# An antibody against a loop and helix of an AlpA family protein

A surface that mixes charged, polar and oily groups poses a chemical problem: a binder must cover the oily parts without stranding polar groups away from water. This site, mainly a loop and a neighbouring helix, was such a surface. It belonged to an AlpA family phage regulatory protein from an unclassified Acidovorax, and the sequence may represent only one domain.

Target sequence: MALKAIPIQPDGADTDVPLKLIRRAELANMLGISRSMTYLKGKPDSRYFDPLFPVPIRIGVRMRCFLLSDVKKYLDALAQQRLAA

Starting antibody Fv: VH: EVQLVQSGAEVKKPGESLKISCKGSGYTFTDFAIGWVRQMPGKGLEWMGFINPENGNTNYAPSFQGQVTISADKSISTAYLQWSSLKASDTAMYYCARAASSKAPMLLGSWGQGTLVTVSS VL: DIQMTQSPSSLSASVGDRVTITCRASQSVSLTLAWYQQKPGKAPKLLIYAADRLQSGVPSRFSGSGSGTDFTLTISSLQPEDFATYYCQQNLRAPATFGQGTKVEIK

Backbone model:
Amino acid sequence: MALKAIPIQPDGADTDVPLKLIRRAELANMLGISRSMTYLKGKPDSRYFDPLFPVPIRIGVRMRCFLLSDVKKYLDALAQQRLAA
Amino acid sequence: EVQLVQSGAEVKKPGESLKISCKGSGYTFTDFAIGWVRQMPGKGLEWMGFINPENGNTNYAPSFQGQVTISADKSISTAYLQWSSLKASDTAMYYCARAASSKAPMLLGSWGQGTLVTVSS
Amino acid sequence: DIQMTQSPSSLSASVGDRVTITCRASQSVSLTLAWYQQKPGKAPKLLIYAADRLQSGVPSRFSGSGSGTDFTLTISSLQPEDFATYYCQQNLRAPATFGQGTKVEIK
């Protein structure tokens, strides 16, 4: 898996990479929730715990990202839960 | 410590009514759904339904809809399963279970010890 | 309703064996699959949720995999306390059906 978060270069544009890694701030934006909530949804002891929430992967020593494929699986699972409701 | 304590074993005759209980402690009762699971002697687990104790909303498996009533009294942190007229086929172990997450009401995290109900003529 | 079919219905194994149990859903349940362990005379215990995530306190020899319709529970090195009946359960939509169970016995 070679791809990583969008480069800091001011490109701003999606370089059409099939996706790979996204940072927590971007995940929060995609889901329309706060960054704090993305932590709470992932904590088993939290009252906001969501068992389906994507688990971050560690890149290097201090960088944590989410696989876009895991985020898509999560969104699909949410969509299917809504249809089943 | 999350605990679910169920009422004791019952021996009944067909046609009698019964209400068994499941008391939750160690957590905020209204934050999590309570599910009920039947296990007939020597058989597997059957999902019966759940209740959201905050608002009283229930969801029943089709085979149990109209056969049992699931209810809760949030003032005493207790969920109930009740029959208006028992049948011999209701003989089983009945478990209550608390959802593992408020977002997953049918994922059963903590379980009560079970209540054995025996219905015989 | 979503039917959950486990295979095998029972198996015999020795301490130290690798045990694999499968669960098939009649339609996709995405990742919303749990595994439970039940010992005789005891309440069931949640082992795995979301197909592959271990519940707190569950030994690492247990693992789950799969998504959609085909799921697997694996015990990498069977221990004496693992002889029990195992159930899968989909919890995507009501009724949150269980598989019929797989009994793991001493060989």

Every structure and binding effect described here was computed, and none was measured. Antibody residues carry H: for the heavy chain or L: for the light chain, while target residues have no prefix. Numbering is sequential along each chain.

At the outset, CDR-H3 and the region around CDR-L2 faced the target loop, roughly Asp45 to Val55, while CDR-L1 and CDR-L3 reached the helix around Ala77 to Ala84. Each trial was built on the running best and compared with it, and its substitutions were carried forward only if the modelled interaction became stronger.

## CDR-L1 at the helix

In trial 1, L:S28A left the modelled interaction about the same. The serine had only grazed Gln80, and alanine made no lasting contact, so the hydroxyl apparently contributed little at this stage.

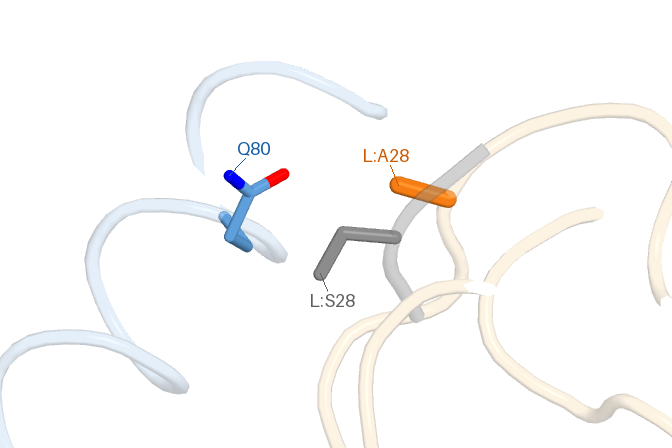
L:S28A is shown near Gln80, with the old side chain gray, the new one orange and target residues blue. Each close-up shows one of several predicted models, with close polar atoms joined by dashes; the description keeps to bonds found in a majority of the models.

Trial 2, L:S30R, weakened the modelled interaction. The small serine had rested against Ala77 and Gln80, whereas the arginine variant could not be placed reliably. A long, charged side chain may have been hard to accommodate so close to the helix.

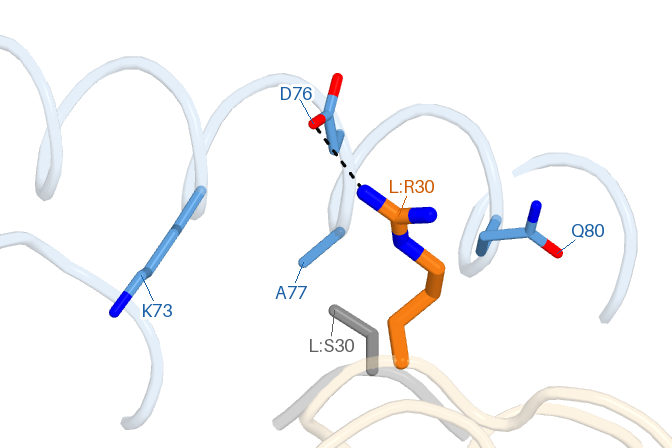
L:S30R is shown with Lys73, Asp76, Ala77 and Gln80.

## The heavy-chain loops and their light-chain neighbours

With H:L107K and L:L31I in trial 3, the modelled interaction became much weaker. H:Leu107 in CDR-H3 had lain against Pro51, and L:Leu31 in CDR-L1 had brushed Leu52 and Lys73. The new binding geometry was uncertain. Putting a charge beside the apolar proline ring could have been costly, but the two effects were not separated.

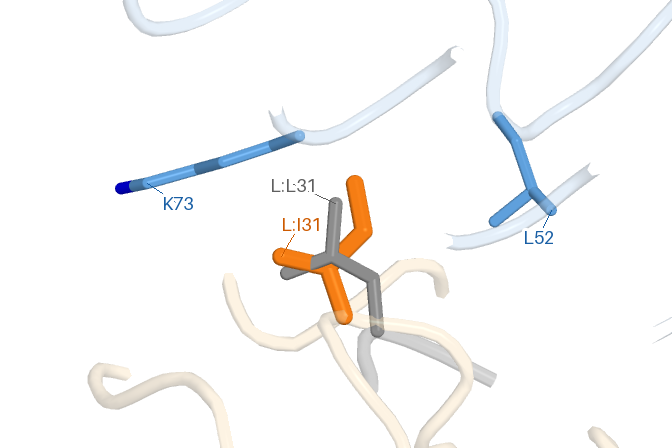
L:L31I is shown with Leu52 and Lys73.

Trial 4 paired H:K103W with L:R53I, and the modelled interaction weakened sharply. H:Lys103 in CDR-H3 had contacted Asp50 while sitting near the like charge of Lys41. L:Arg53 in CDR-L2 had hydrogen-bonded to the backbone of Pro51 and Phe53 and touched Val55. No dependable arrangement emerged. Any relief of charge repulsion was presumably outweighed by tryptophan's bulk, the loss of arginine's hydrogen bonds, or both.

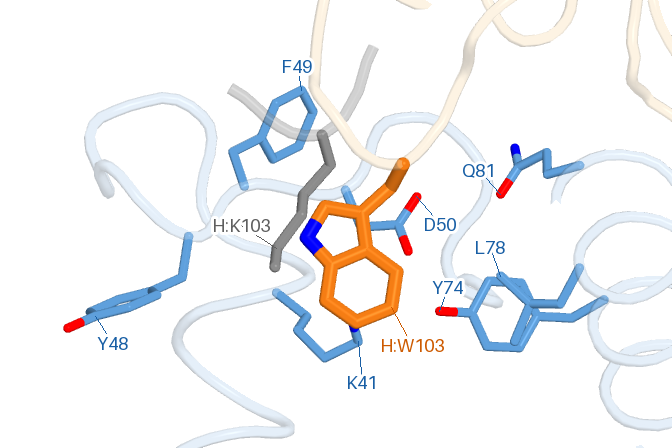
H:K103W is shown with Lys41, Tyr48, Phe49, Asp50, Tyr74, Leu78 and Gln81.

H:D31G, in trial 5, made little difference to the modelled interaction. This CDR-H1 aspartate had been in marginal contact with Arg47, and glycine had no steady partner. H:Lys103 also ceased to lie close to Lys41, with no evident net benefit.

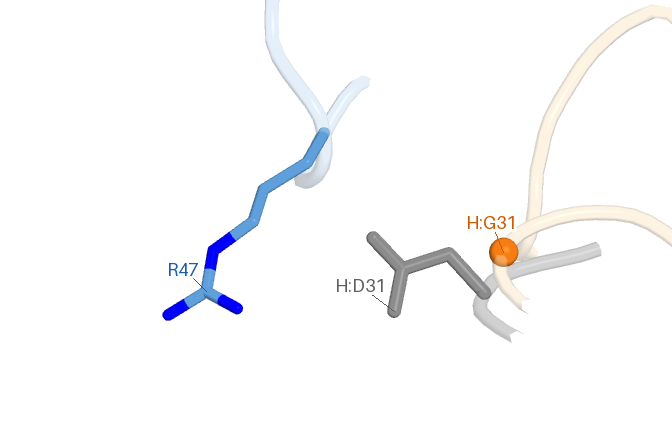
H:D31G is shown with Arg47.

The modelled interaction was far weaker after H:S101N in trial 6. This CDR-H3 serine had hydrogen-bonded to the Phe49 backbone while nestling against Phe49 and Pro51. The variant's placement was unreliable. Asparagine can also form hydrogen bonds, so its greater size or different geometry was the likely difficulty.

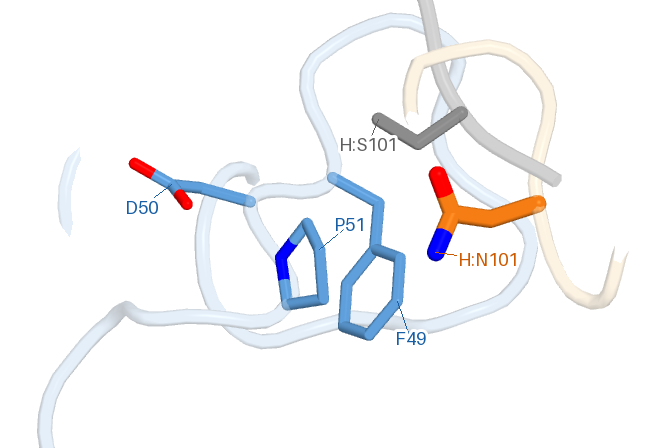
H:S101N is shown with Phe49, Asp50 and Pro51.

Trial 7 combined H:L107V and L:L92Y, giving a much weaker modelled interaction. The leucines had covered Pro51 and, from CDR-L3, Gln80 and Gln81, respectively. Valine might have fallen short of the proline, or tyrosine might have crowded the helix. With both changed and no trustworthy structure, the cause stayed open.

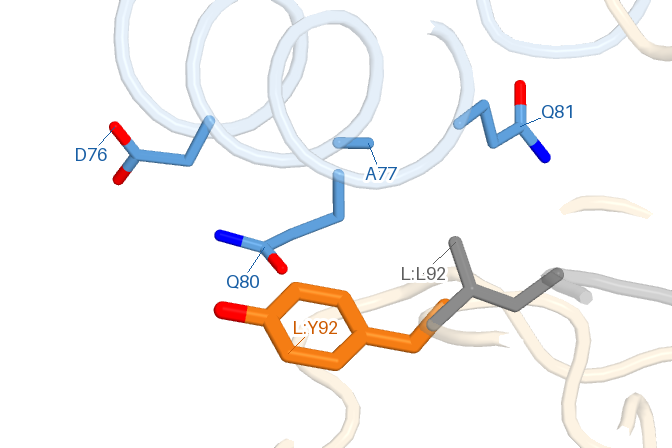
L:L92Y is shown with Asp76, Ala77, Gln80 and Gln81.

In trial 8, H:A100I made the modelled interaction stronger. Alanine in CDR-H3 had scarcely reached Phe49, but isoleucine settled against both Phe49 and Pro51. The larger hydrocarbon side chain probably filled spare room beside these rings and shielded them from water. This design became the running best.

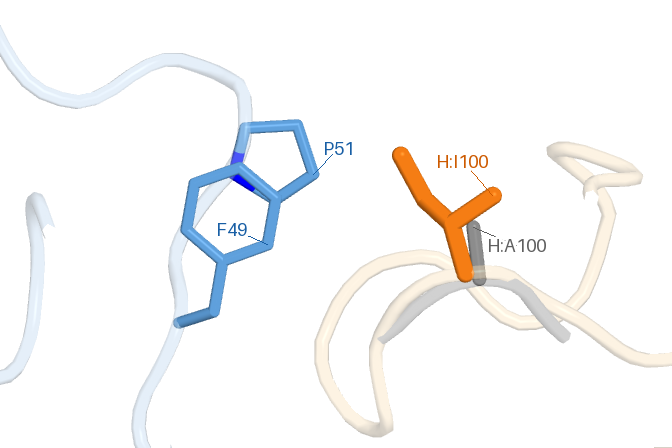
H:A100I is shown with Phe49 and Pro51.

## CDR-L2 and the surrounding surface

Together, L:L31E and L:R53V greatly weakened the modelled interaction in trial 9. L:Leu31 had lightly touched Leu52 and Lys73. In the running best, L:Arg53 hydrogen-bonded to the backbone of Pro51, Leu52 and Phe53 and lay against Leu52 and Val55. Valine's side chain cannot make such bonds, but the variant's geometry was uncertain and the glutamate may also have contributed.

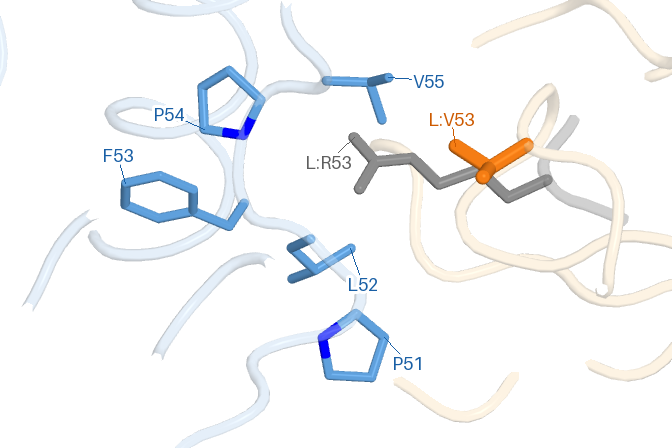
L:R53V is shown with Pro51, Leu52, Phe53, Pro54 and Val55.

Trial 10 introduced L:R53G alone, and the modelled interaction became far weaker. Glycine retained no stable contact with the target. This isolated the arginine's importance, although its hydrogen bonds and its packing disappeared together.

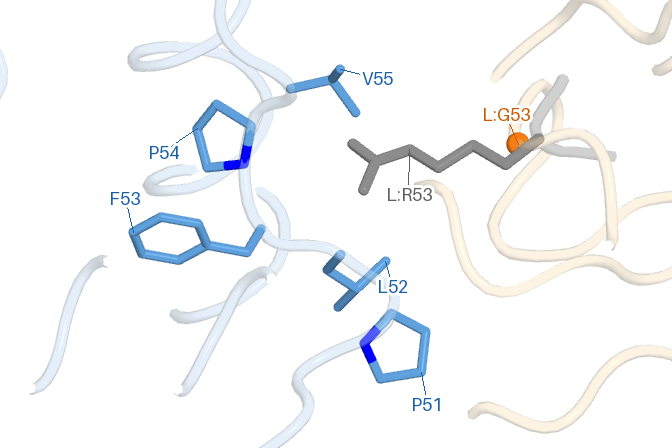
L:R53G is shown with the target loop from Pro51 to Val55.

L:R93Y gave a weaker modelled interaction in trial 11. The CDR-L3 arginine had leaned on Ala84, while tyrosine only skimmed Gln80. A flexible chain may have followed the helix surface better than a rigid ring.

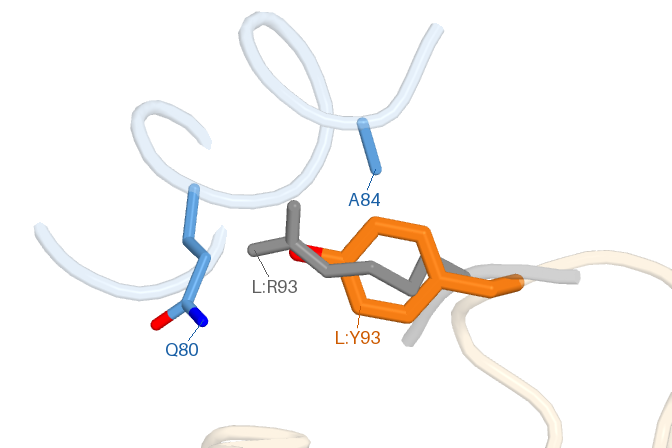
L:R93Y is shown with Gln80 and Ala84.

The modelled interaction was essentially unchanged by H:P53L in trial 12. Neither proline nor leucine at this CDR-H2 position touched the target consistently, so the added hydrocarbon apparently had nothing to cover.

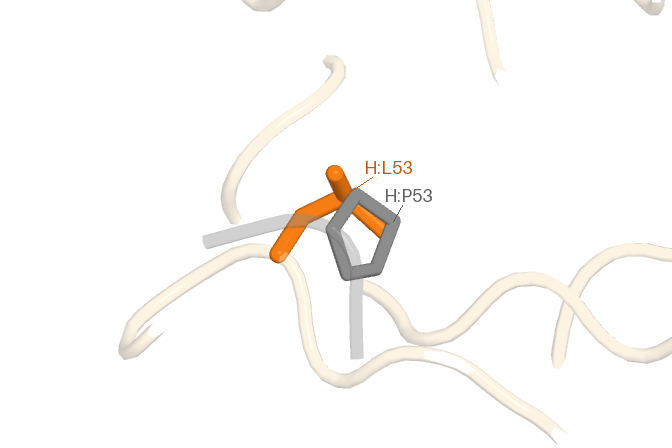
H:P53L is shown with no target residue near enough to be drawn.

In trial 13, the framework substitution L:Y49I weakened the modelled interaction. Isoleucine contacted Phe49 and Pro51 just as tyrosine had, and H:Lys103 was no longer close to Lys41. These contacts did not explain the loss, though a flat aromatic ring may have fitted the target's rings better.

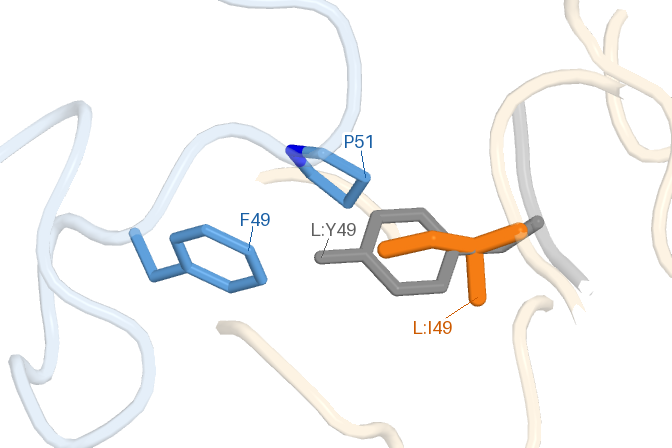
L:Y49I is shown with Phe49 and Pro51.

Trial 14, L:R53F, left the modelled interaction much weaker. Arginine's backbone bonds and its contacts with Leu52 and Val55 gave way to an uncertain arrangement. Since a large apolar residue fared as poorly as glycine, bulk alone seemed insufficient. The likely requirement was arginine's guanidinium group, which can donate hydrogen bonds to neighbouring backbone carbonyls.

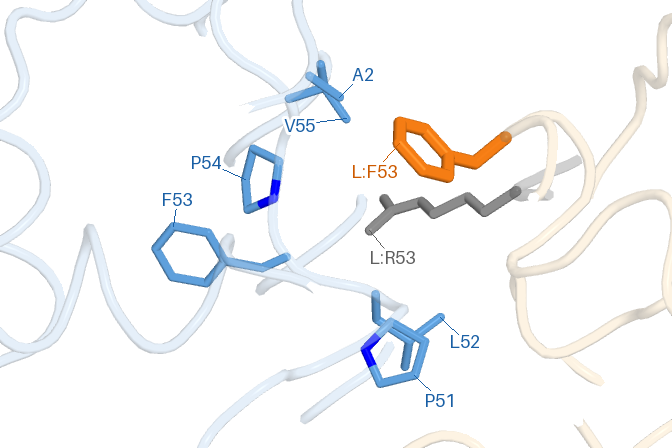
L:R53F is shown with Ala2 and the loop from Pro51 to Val55.

## CDR-L1, CDR-L3 and CDR-H3 across the loop and helix

L:T32Y strengthened the modelled interaction in trial 15. The CDR-L1 threonine had touched only Leu52. Tyrosine kept that contact, reached Ala77 and Gln81, and hydrogen-bonded to the Ala77 backbone, while L:Leu31 also closed in on Leu52. A ring tipped with a hydroxyl seemed well suited to spanning the loop and helix. The running best now included this substitution.

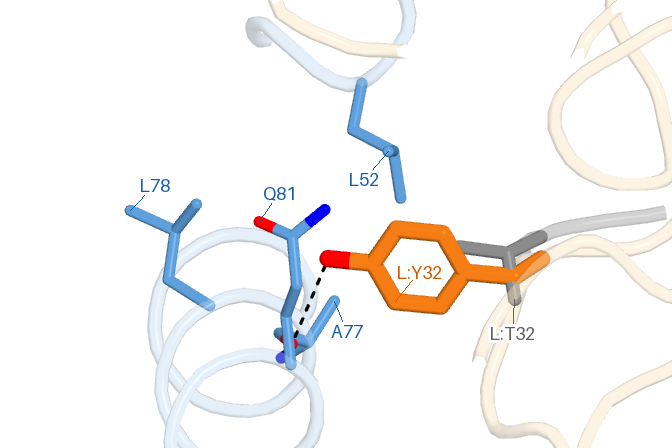
L:T32Y is shown with Leu52, Ala77, Leu78 and Gln81.

With H:S102N and L:Y32T in trial 16, the modelled interaction got weaker. Asparagine in CDR-H3 preserved the serine's hydrogen bond to the Arg47 backbone. Restoring threonine removed the tyrosine's helix contacts, and L:Leu31 loosened from Leu52. Given the previous trial, this reversal probably accounted for the loss, leaving asparagine's own effect unknown.

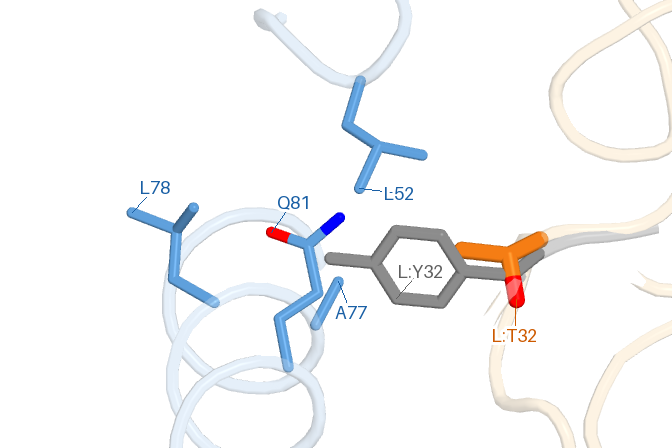
L:Y32T is shown with Leu52, Ala77, Leu78 and Gln81.

Trial 17 brought together H:S102F and L:L92I, and the modelled interaction grew stronger. Like the serine, H:Phe102 hydrogen-bonded to the Arg47 backbone. It did so through its own main chain, and it also lay against the arginine. L:Ile92 kept the leucine's contacts with Gln81 and Ala84 but gave up Gln80.

Elsewhere, H:Phe32 met Ser46, H:Glu54 formed a salt bridge with Arg47, and L:Ser28 hydrogen-bonded to Gln80, while H:Ser101 lost contact with Pro51. Fuller enclosure of Arg47 was a plausible reason for the gain, but neither substitution could be credited alone. Both entered the running best.

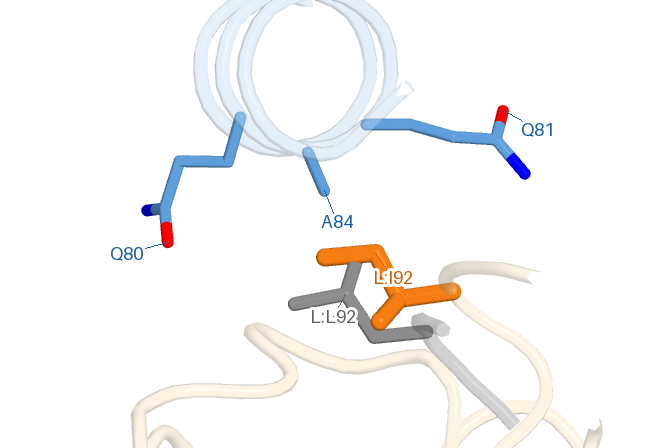
L:L92I is shown with Gln80, Gln81 and Ala84.

In trial 18, H:A104S left the modelled interaction much as it was. Serine rested on Pro51 as the CDR-H3 alanine had, although H:Lys103 lost its contact with Asp50. Either small side chain seemed acceptable, and alanine was retained.

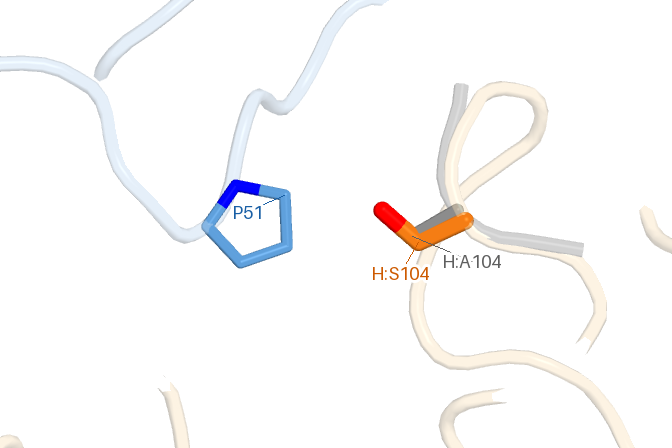
H:A104S is shown with Pro51.

## The interface as a whole

The overall best design came from trial 17 and carried H:A100I, H:S102F, L:T32Y and L:L92I. Its modelled interaction was far stronger than that of the starting antibody, and its interface was predicted with confidence.

Final antibody Fv: VH: EVQLVQSGAEVKKPGESLKISCKGSGYTFTDFAIGWVRQMPGKGLEWMGFINPENGNTNYAPSFQGQVTISADKSISTAYLQWSSLKASDTAMYYCARAISFKAPMLLGSWGQGTLVTVSS VL: DIQMTQSPSSLSASVGDRVTITCRASQSVSLYLAWYQQKPGKAPKLLIYAADRLQSGVPSRFSGSGSGTDFTLTISSLQPEDFATYYCQQNIRAPATFGQGTKVEIK

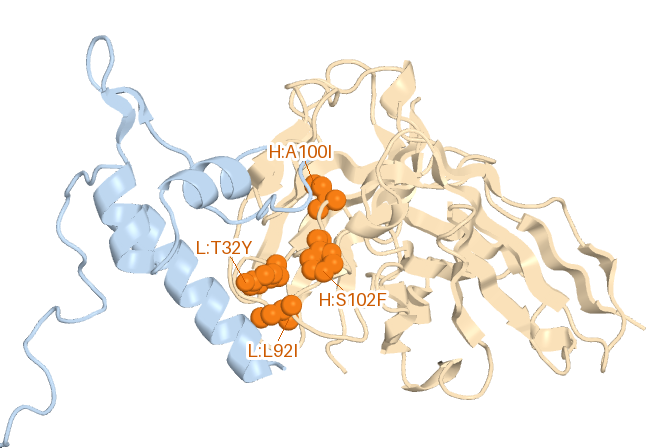
The final complex is shown with the target pale blue, the binder pale orange and the side chains that differ from the start as orange spheres.

The predictions favored a binder that combined hydrogen bonds to the target's backbone with fitted apolar surfaces. The clearest needs were arginine at L:53, for the backbone from Pro51 to Phe53, and a small serine at H:101, for that of Phe49. Around Phe49 and Pro51, they favored isoleucine at H:100 and tyrosine at L:49, with a small residue tolerated at H:104. Leucine at H:107 covered Pro51, though it was never changed alone.

Toward the helix, the predictions favored tyrosine at L:32 to link Leu52 with Ala77 and Gln81, a small serine at L:30, and arginine at L:93. Phenylalanine at H:102 and isoleucine at L:92 were supported as a pair, in a design where H:Asp31 and H:Glu54 both formed salt bridges with Arg47.

The changes to avoid were glycine or apolar residues at L:53, asparagine at H:101, arginine at L:30, isoleucine at L:49 and tyrosine at L:93. Added bulk was predicted to help where it reached nearby target surface while leaving the backbone hydrogen bonds intact.